# Reshaping a nanobody against a protein adenylyltransferase

The target is a protein adenylyltransferase, or possibly a single domain of one. The site of interest is a helical stretch near its N-terminus, together with neighbouring loops and the C-terminal tail.

Target sequence: MDKSDLLRKKRTKILQAAAEHGAYNVRIFGSVARGEADESSDFDFLVDMEPGRSLLDLGGLLMDLQDLLGCPVDVVTERGLRKRIRDQVLKEAVAL

Starting nanobody (VHH): EVQLVESGGGVVQPGGSLRLSCAASGFSISNEDVYWYRQAAGIERELIASIDDDDDTWYVDSVKGRFTISRDNSENTMYLQMNSLRAEDTGLYYCAADEWVGGVVTQYWGQGTLVTVSS

Predicted structure:
Amino acid sequence: MDKSDLLRKKRTKILQAAAEHGAYNVRIFGSVARGEADESSDFDFLVDMEPGRSLLDLGGLLMDLQDLLGCPVDVVTERGLRKRIRDQVLKEAVAL
Amino acid sequence: EVQLVESGGGVVQPGGSLRLSCAASGFSISNEDVYWYRQAAGIERELIASIDDDDDTWYVDSVKGRFTISRDNSENTMYLQMNSLRAEDTGLYYCAADEWVGGVVTQYWGQGTLVTVSS
């Protein structure tokens, strides 16, 4: 199953996991968003977090998404992006 | 041409009940994922309930046991039954639904219906 098909099948479960950790505005970026992903590629998620949520919430979401998707996952916020790539990531990010 | 229209919001006392409706037109909600979100003043929209294409339901912890999502495919409408309402349930309630065309998802949103819980 390719990465896009997996996202399609799991989209609602991803949104549910995000909501359980106080994450919203869930977007995908990186090679999957650009259509360049292969079997070894990670899923790169960009999220916003509710006020008062911590890095523990972000880490919990990462772990839950890795379990759900069966492959490596990264989860970042806009503030967690390096300044150098932030504009590019925001341009390419696709709402889940 | 796709529209989702919420109704049923209003003012209710704590402990009261409301039933929200979301009528869909321009597509069928059968076999699609459908959602309820709420937005309190000054806070971002929160996913609170969903029902997937297999009719499995999910609820965020703050509404479990009090809210029930359902759909009536013959009326192309989904519902949110809200019981035991609390002041913190006050907000604008939006329905949302996915449409999958050619492997691409578009999420459609209603305009929202206001629920106010106050004594």
């Amino acid at each position: 199953m390719d990465k896009s098909d997996l996202l399609r099948k799991k989209r609602t479960k991803i949104l549910q996991a995000a909501a359980e950790h106080g994450a919203y505005n869930v977007r995908i970026f990186g090679s999957v968003a650009r259509g360049e992903a292969d079997e070894s590629s990670d899923f790169d998620f960009l999220v916003d977090m509710e006020p008062g949520r911590s890095l523990l919430d972000l880490g919990g979401l990462l772990m839950d998404l890795q379990d759900l998707l069966g492959c490596p996952v990264d989860v970042v916020t806009e503030r967690g992006l390096r300044k150098r790539i932030r504009d590019q990531v925001l341009k390419e990010a696709v709402a889940l | 041409e796709v529209q989702l229209v919420e109704s049923g919001g209003g003012v209710v006392q704590p402990g009261g009940s409301l039933r929200l409706s979301c009528a869909a037109s321009g597509f069928s909600i059968s076999n699609e994922d459908v959602y309820w979100y709420r937005q309190a003043a000054g806070i971002e929209r929160e996913l609170i309930a969903s029902i997937d294409d297999d009719d499995d339901t999910w609820y965020v912890d703050s509404v479990k046991g009090r809210f029930t999502i359902s759909r009536d495919n013959s009326e192309n409408t989904m519902y949110l039954q809200m019981n035991s309402l609390r002041a913190e349930d006050t907000g604008l309630y939006y329905c949302a639904a996915d449409e999958w065309v050619g492997g691409v998802v578009t999420q459609y949103w209603g305009q929202g219906t206001l629920v106010t819980v106050s004594s």

The helical part of the site presents target residues R8, R11, T12, K13, L15, Q16, A19 and E20, while the loops supply Y24, E50, V94, A95 and L96. Numbering runs sequentially along each chain and follows no antibody scheme. Every change is made in the nanobody, whose three binding loops are CDR1, CDR2 and CDR3.

Nothing here is measured: the structures are predicted, and each change is judged by how a model rates the interface. The starting nanobody, which the model cannot place on the target with confidence, serves at first as the best design so far.

## 1. Y35→A, D98→Q and Q107→W

What happens with Y35→A in CDR1 plus D98→Q and Q107→W in CDR3?

Result: The mutant scores below the starting design. It loses one aromatic ring, gains another and sheds a negative charge, but neither design docks reliably, so contacts cannot explain the drop. The starting sequence stays.

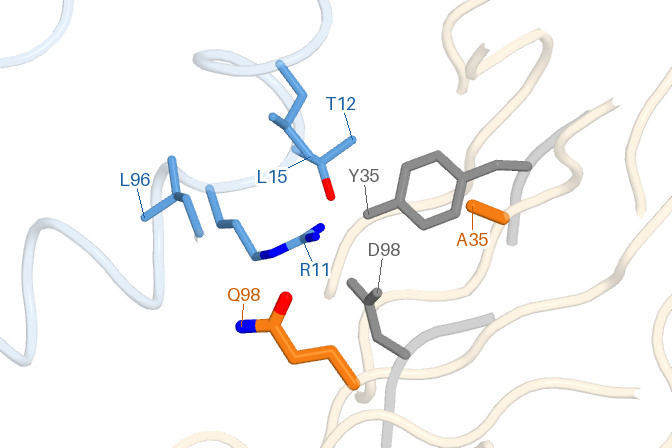
Y35→A and D98→Q near target R11, T12, L15 and L96, with old side chains in gray, new ones in orange and target residues in blue. Each close-up shows one of several predicted models, with close polar atoms joined by dashes; the text follows the consensus of the predictions, so the two can differ.

## 2. W58→Q

How does the starting design respond to W58→Q in CDR2?

Result: It is expected to become a weaker binder, so W58 stays. A broad aromatic surface gives way to a flexible polar side chain, though with both placements uncertain, no particular contact can be blamed.

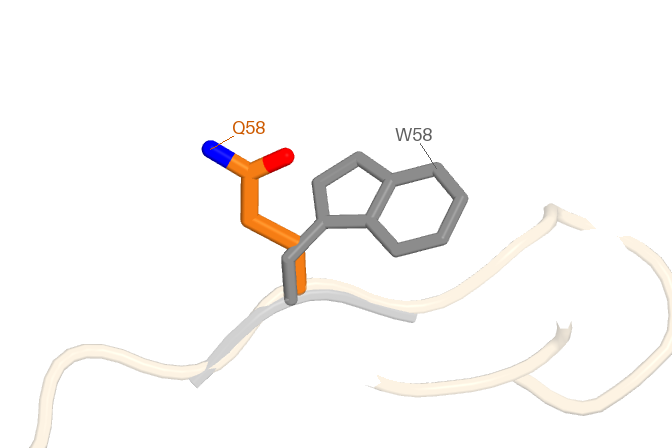
W58→Q, with the old binder laid onto the new pose and no target residue near enough to draw.

## 3. D98→N, V105→I and Q107→I

What do D98→N, V105→I and Q107→I, all in CDR3, do together?

Result: This mutant scores above the start and becomes the best design so far, carrying all three changes forward.

The nanobody now settles into a defined position, with each new residue meeting target R11. N98 hydrogen bonds to it, while I105 and I107 rest against it. Arginine has a polar tip on a hydrocarbon stem, so an amide and two nonpolar side chains plausibly suit it. This mutant alone cannot show which change matters most.

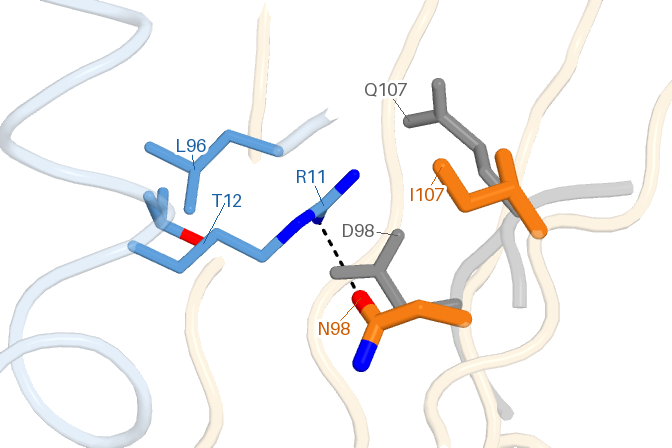
D98→N and Q107→I beside target R11, T12 and L96.

## 4. D55→G, N98→D and V101→R

What follows from D55→G in CDR2 with N98→D and V101→R in CDR3?

Result: A far weaker binder is predicted, and the changes are dropped.

Of the replaced residues, only N98 has a steady contact, its hydrogen bond to target R11. The mutant has no dependable placement at all. That makes position 98 a suspect, but a flexible glycine or an added positive charge could also contribute.

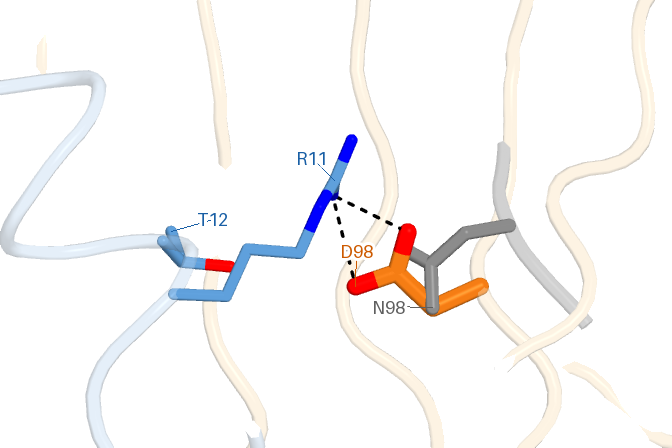
N98→D with target R11 and T12.

## 5. I107→Y

What is the effect of I107→Y alone in CDR3?

Result: The mutant scores far below the best design so far, and I107 stays.

The isoleucine lies against target R11, whereas with tyrosine the model no longer finds a convincing complex. The likely reading is that this spot suits a compact, branched hydrocarbon better than a long ring with a polar end.

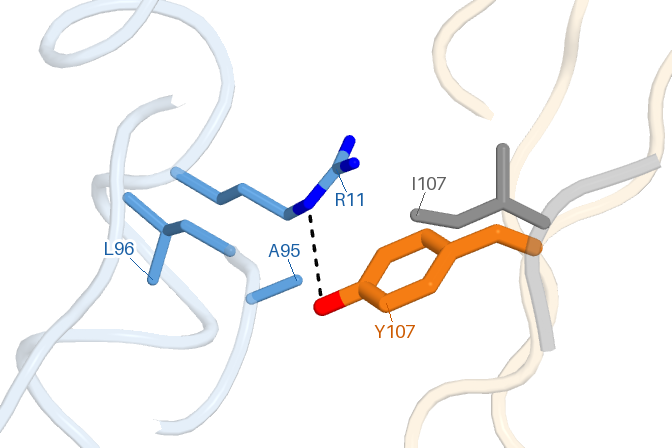
I107→Y among target R11, A95 and L96.

## 6. D52→T, N98→D and V101→R

How does D52→T in CDR2 fare alongside N98→D and V101→R in CDR3?

Result: The combination is expected to be a weaker binder and is set aside.

The complex remains well defined. D98 trades the hydrogen bond to target R11 for a salt bridge and packing, and nanobody D56 gains a salt bridge to target K13. Position 52 goes from grazing target K13 to grazing T12, while position 101 still has no steady partner. The new charge pairs look attractive, so these contacts do not explain the decline.

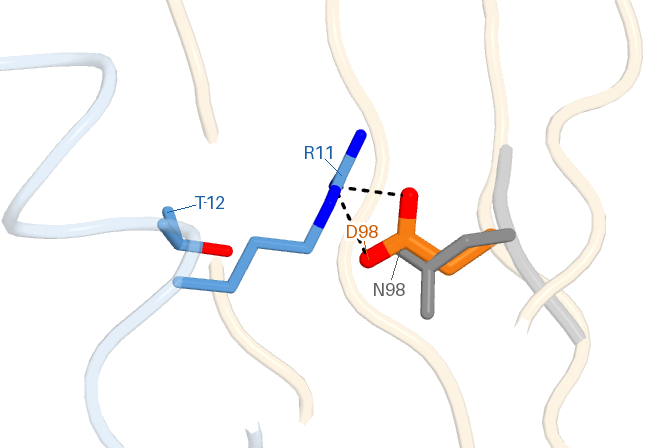
N98→D next to target R11 and T12.

## 7. D33→G

What does D33→G, which removes a CDR1 side chain, do?

Result: It leaves the mutant scoring far below the best design so far, so D33 is kept.

D33 hydrogen bonds to target T12, and without it the docking becomes uncertain. Glycine has no side chain to accept that bond and may also loosen the loop. Either effect could account for the loss.

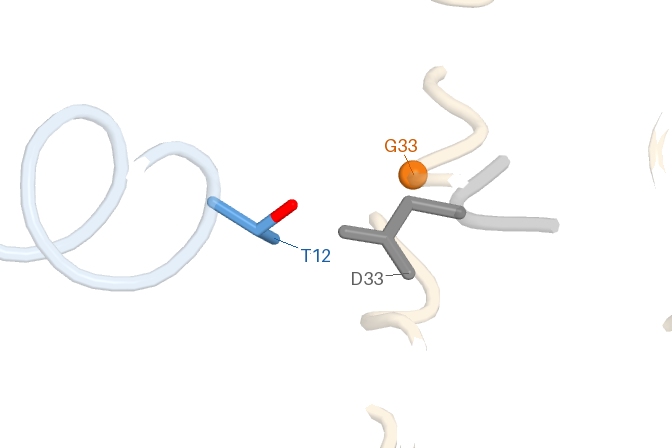
D33→G beside target T12.

## 8. S28→T, N98→D and I107→D

What comes of S28→T in CDR1 with N98→D and I107→D in CDR3?

Result: This mutant is expected to be a much weaker binder, and none of it is retained.

S28 has no lasting contact, while N98 and I107 both engage target R11. Two aspartates might seem natural partners for an arginine, yet the model loses its defined complex. Lost nonpolar packing and the cost of stripping water from two charges are possible causes.

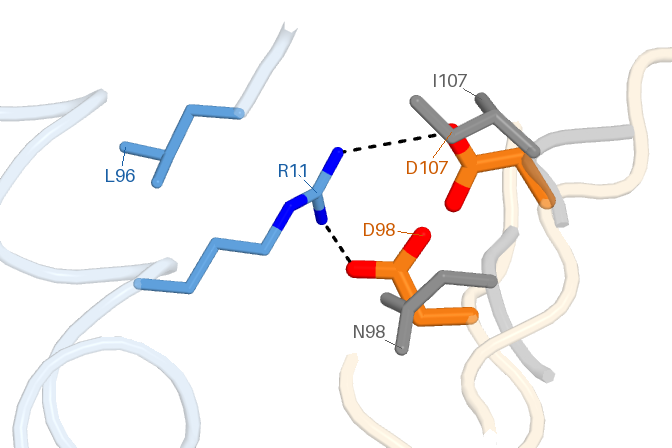
I107→D and N98→D with target R11 and L96.

## 9. I29→L, V101→S and V104→E

Where do I29→L in CDR1 and V101→S and V104→E in CDR3 leave the design?

Result: The mutant scores about level with the best design so far, which stays in place.

None of these positions holds a steady contact before or after. That probably explains why even a new negative charge is tolerated.

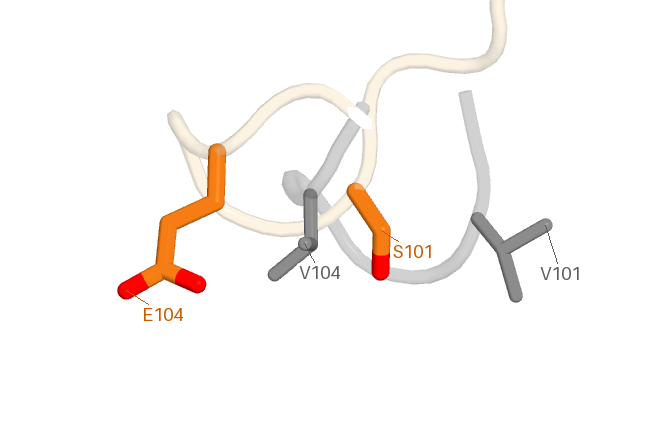
V104→E and V101→S, with no target residue within drawing range.

## 10. Y35→F, S50→F and W100→R

What happens with one change per loop: Y35→F in CDR1, S50→F in CDR2 and W100→R in CDR3?

Result: The prediction is a far weaker binder, and all three are discarded.

Y35 hydrogen bonds to target R11 and T12 and presses against T12 and L15. S50 hydrogen bonds to target Q16, and W100 leans on target R8. The mutant cannot be placed reliably. It lacks both hydroxyls, adds bulk at position 50 and brings a positive charge toward target R8, any of which might be responsible.

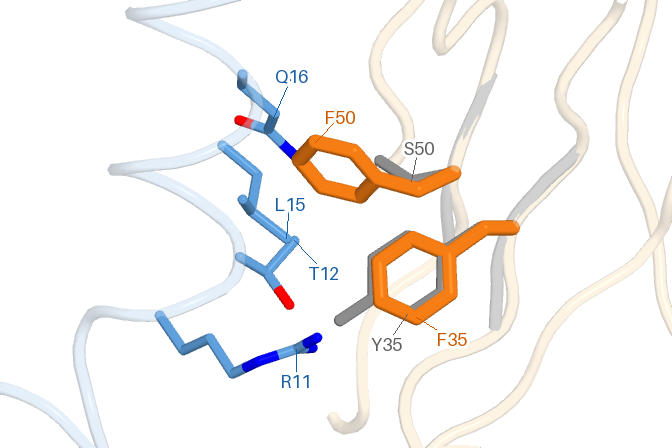
Y35→F and S50→F, laid onto the earlier design's pose, with target R11, T12, L15 and Q16.

## 11. W58→F, W100→Y and I107→F

How do W58→F in CDR2 and W100→Y and I107→F in CDR3 affect the design?

Result: Together they score far below the best design so far and are left behind.

W58 spans target Q16, A19 and E20 and hydrogen bonds to E20, which a phenylalanine side chain cannot do. W100 and I107 cover target R8 and R11 respectively. No trustworthy arrangement survives the changes. The ring at 107 recalls mutant 5, although shrinking the tryptophans may matter too.

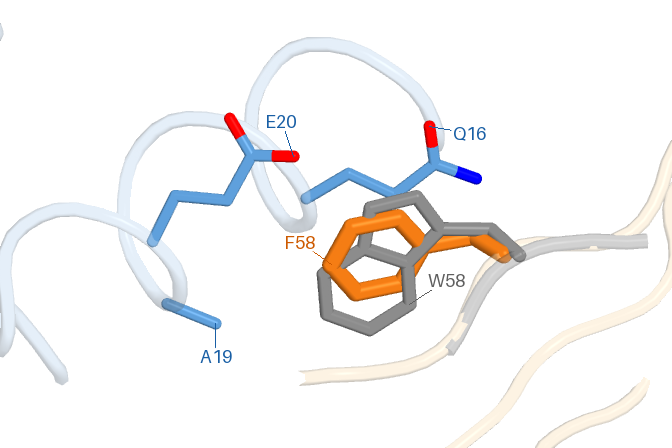
W58→F, laid onto the earlier design's pose, with target Q16, A19 and E20.

## 12. W58→T, I105→W and I107→Y

What about W58→T in CDR2 with I105→W and I107→Y in CDR3?

Result: A much weaker binder is expected, so the best design so far stands.

The ring covering target Q16, A19 and E20 is gone, both isoleucines on target R11 become bulky aromatics, and the placement turns uncertain. Since I107→Y causes a large drop by itself, this mutant says little about the other two changes.

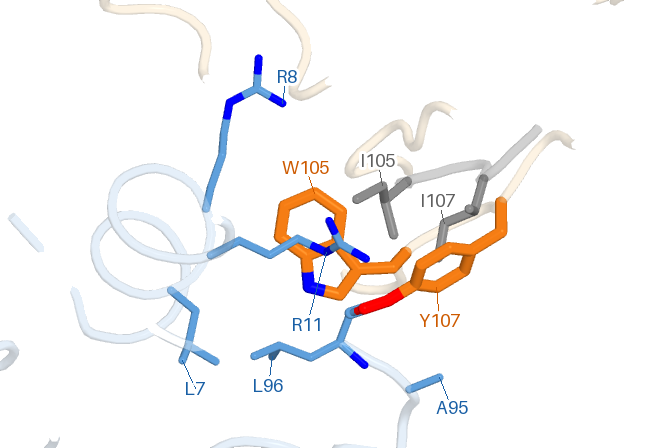
I105→W and I107→Y with target L7, R8, R11, A95 and L96.

## 13. W100→L

What does W100→L in CDR3 do on its own?

Result: The mutant scores below the best design so far, and W100 stays.

Tryptophan rests on target R8, whereas leucine finds no steady partner. R8 instead picks up a backbone hydrogen bond from nanobody G103 and packing from I105, apparently without making up the difference. A broad aromatic face generally pairs well with arginine's flat, charged end, which may be what leucine lacks.

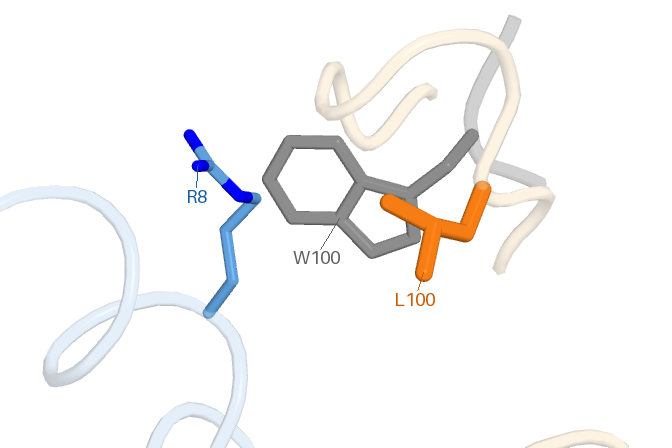
W100→L beside target R8.

## 14. Y35→Q, S50→Q and W100→Y

How does the design take Y35→Q in CDR1, S50→Q in CDR2 and W100→Y in CDR3?

Result: It is predicted to be a far weaker binder, and the changes go no further.

The original residues together reach target R8, R11, T12, L15 and Q16, while the mutant has no settled position. Glutamine can hydrogen bond, but it lacks tyrosine's ring and is longer than serine, so shape may count as much as polarity. The three effects cannot be separated.

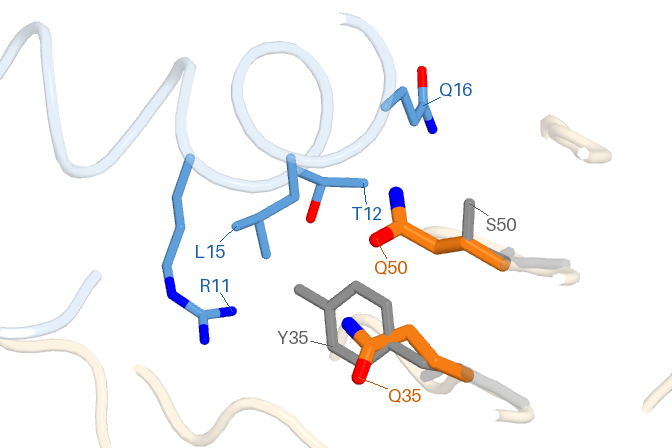
Y35→Q and S50→Q, laid onto the earlier design's pose, with target R11, T12, L15 and Q16.

## 15. D52→T

What does D52→T in CDR2 do on its own?

Result: This mutant is expected to be a far stronger binder and becomes the best design so far, with T52 carried forward.

The residue itself only brushes the target, at K13 before and T12 after. The other differences lie farther away: N98 adds packing against target R11, I107 reaches target A95 and L96, and nanobody L47 loses its contact with target Q16. Removing a charge from the acidic CDR2 may let the nanobody seat differently, but the contacts at position 52 do not explain so large a gain.

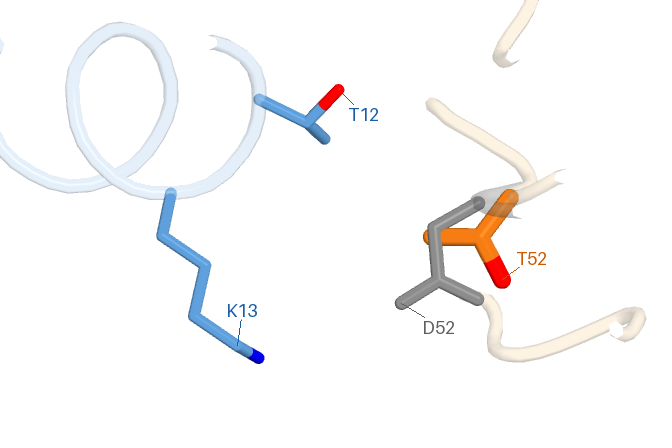
D52→T with target T12 and K13.

## 16. V101→R

With T52 in place, what is the effect of V101→R in CDR3?

Result: The mutant scores below the best design so far, so V101 remains.

Neither side chain touches the target steadily, yet I107 loses its packing against target A95 and L96. The effect seems indirect, perhaps through loop shape or added positive charge near a basic helix. Serine is tolerated here in mutant 9, which points to a problem with arginine more than a need for valine.

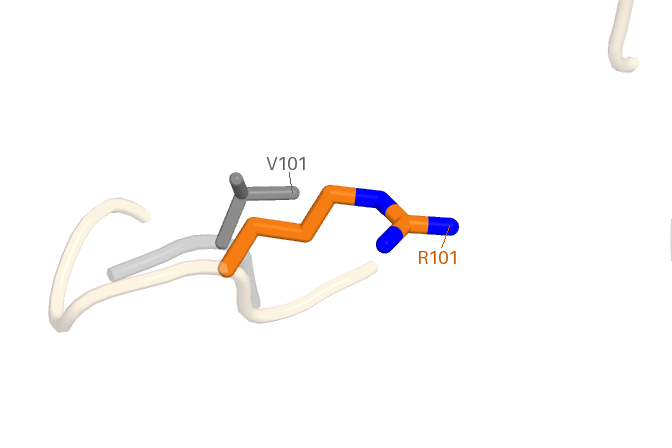
V101→R, with no target residue close enough to show.

## 17. N98→D

And what does N98→D in CDR3 do by itself?

Result: A far weaker binder is expected, and N98 is kept.

Asparagine hydrogen bonds to target R11 and packs against it. Aspartate keeps the packing and forms a salt bridge, but I107 shifts from target A95 and L96 back to R11. The two side chains are nearly the same size, so charge or the lost hydrogen bond donor is the likely cause. The salt bridge may not repay the cost of partly burying a charge and giving up the target's tail.

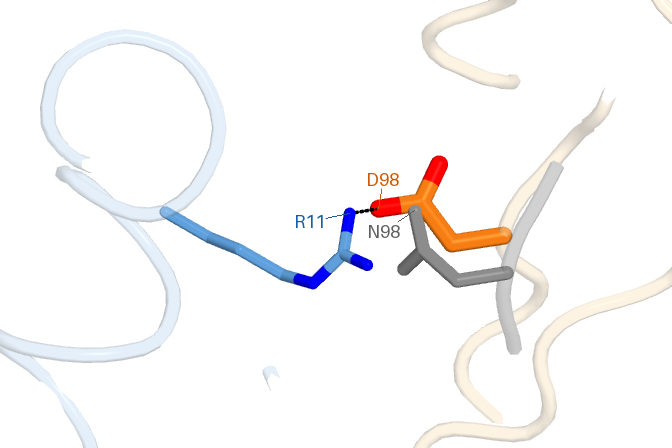
N98→D beside target R11.

## 18. I105→D

How does I105→D in CDR3 compare?

Result: It scores far below the best design so far, leaving I105 in place.

Isoleucine sits against target R11, and with aspartate the model cannot settle on a complex. This position appears to need nonpolar surface against the arginine more than an opposite charge.

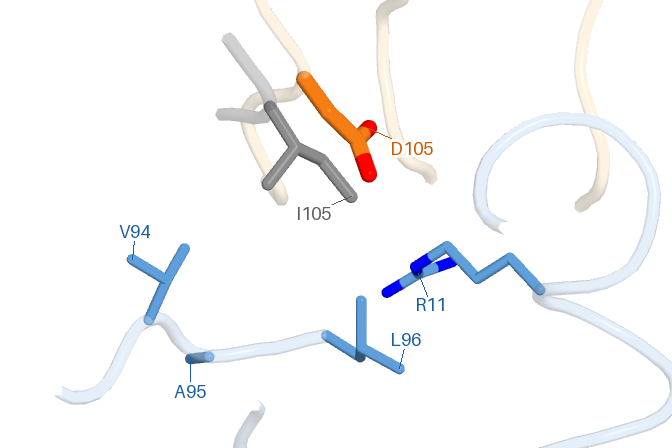
I105→D, laid onto the earlier design's pose, with target R11, V94, A95 and L96.

## 19. D55→G, N98→D and I107→Q

What results from D55→G in CDR2 with N98→D and I107→Q in CDR3?

Result: The mutant is expected to be a much weaker binder and is not adopted.

Position 55 has no steady contact either way. D98 forms a salt bridge to target R11 in place of asparagine's hydrogen bond and packing. Q107 only skims R11, where isoleucine had covered target A95 and L96. N98→D is already very costly alone, so the share of the other changes is unclear.

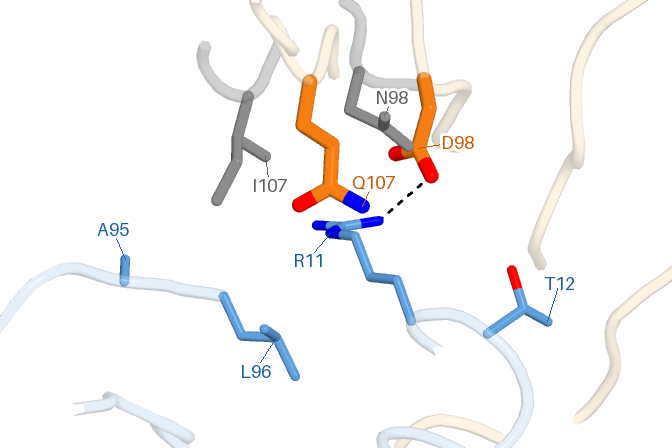
I107→Q and N98→D with target R11, T12, A95 and L96.

## The best design overall

Mutant 15 is the best design, carrying D52→T, D98→N, V105→I and Q107→I. It scores far above the start, although its predicted interface is only moderately confident and real binding is untested.

Final sequence: EVQLVESGGGVVQPGGSLRLSCAASGFSISNEDVYWYRQAAGIERELIASITDDDDTWYVDSVKGRFTISRDNSENTMYLQMNSLRAEDTGLYYCAANEWVGGVITIYWGQGTLVTVSS

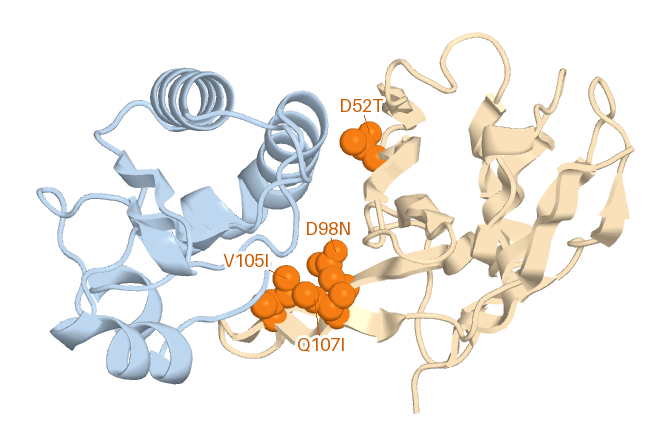
The whole final complex, with the target in pale blue, the nanobody in pale orange and side chains that differ from the start as orange spheres.

## What this target wants from a binder

The predictions favor neutral partners for the target's arginines. Target R11 takes a hydrogen bond from N98 and packing from N98, W100 and I105, and the large ring of W100 also covers target R8. A branched, nonpolar I107 extends the interface to target A95 and L96.

Along the helix, they favor keeping a mix of hydrogen bonds and aromatic packing. D33 bonds to target T12, Y35 engages R11, T12 and L15, the small S50 bonds to Q16, and W58 lies across Q16, A19 and E20. The evidence for Y35 and S50 is less direct, because they are only changed in combination. At position 52, neutral threonine is strongly preferred to aspartate despite hardly touching the target.

Other modelled contacts are never tested by a change. Nanobody D56 forms a salt bridge with target K13, framework L47 meets target L15 and A19, and framework E44 rests on target Y24. Framework E46 lies near target E50, a possible source of repulsion.

The predictions argue against aspartate at 98 or 105, tyrosine at 107, glycine at 33, leucine at 100, glutamine at 58 and arginine at 101. Above all, they favor meeting target R11 with a neutral amide and snug nonpolar side chains, even where an acid could form a salt bridge.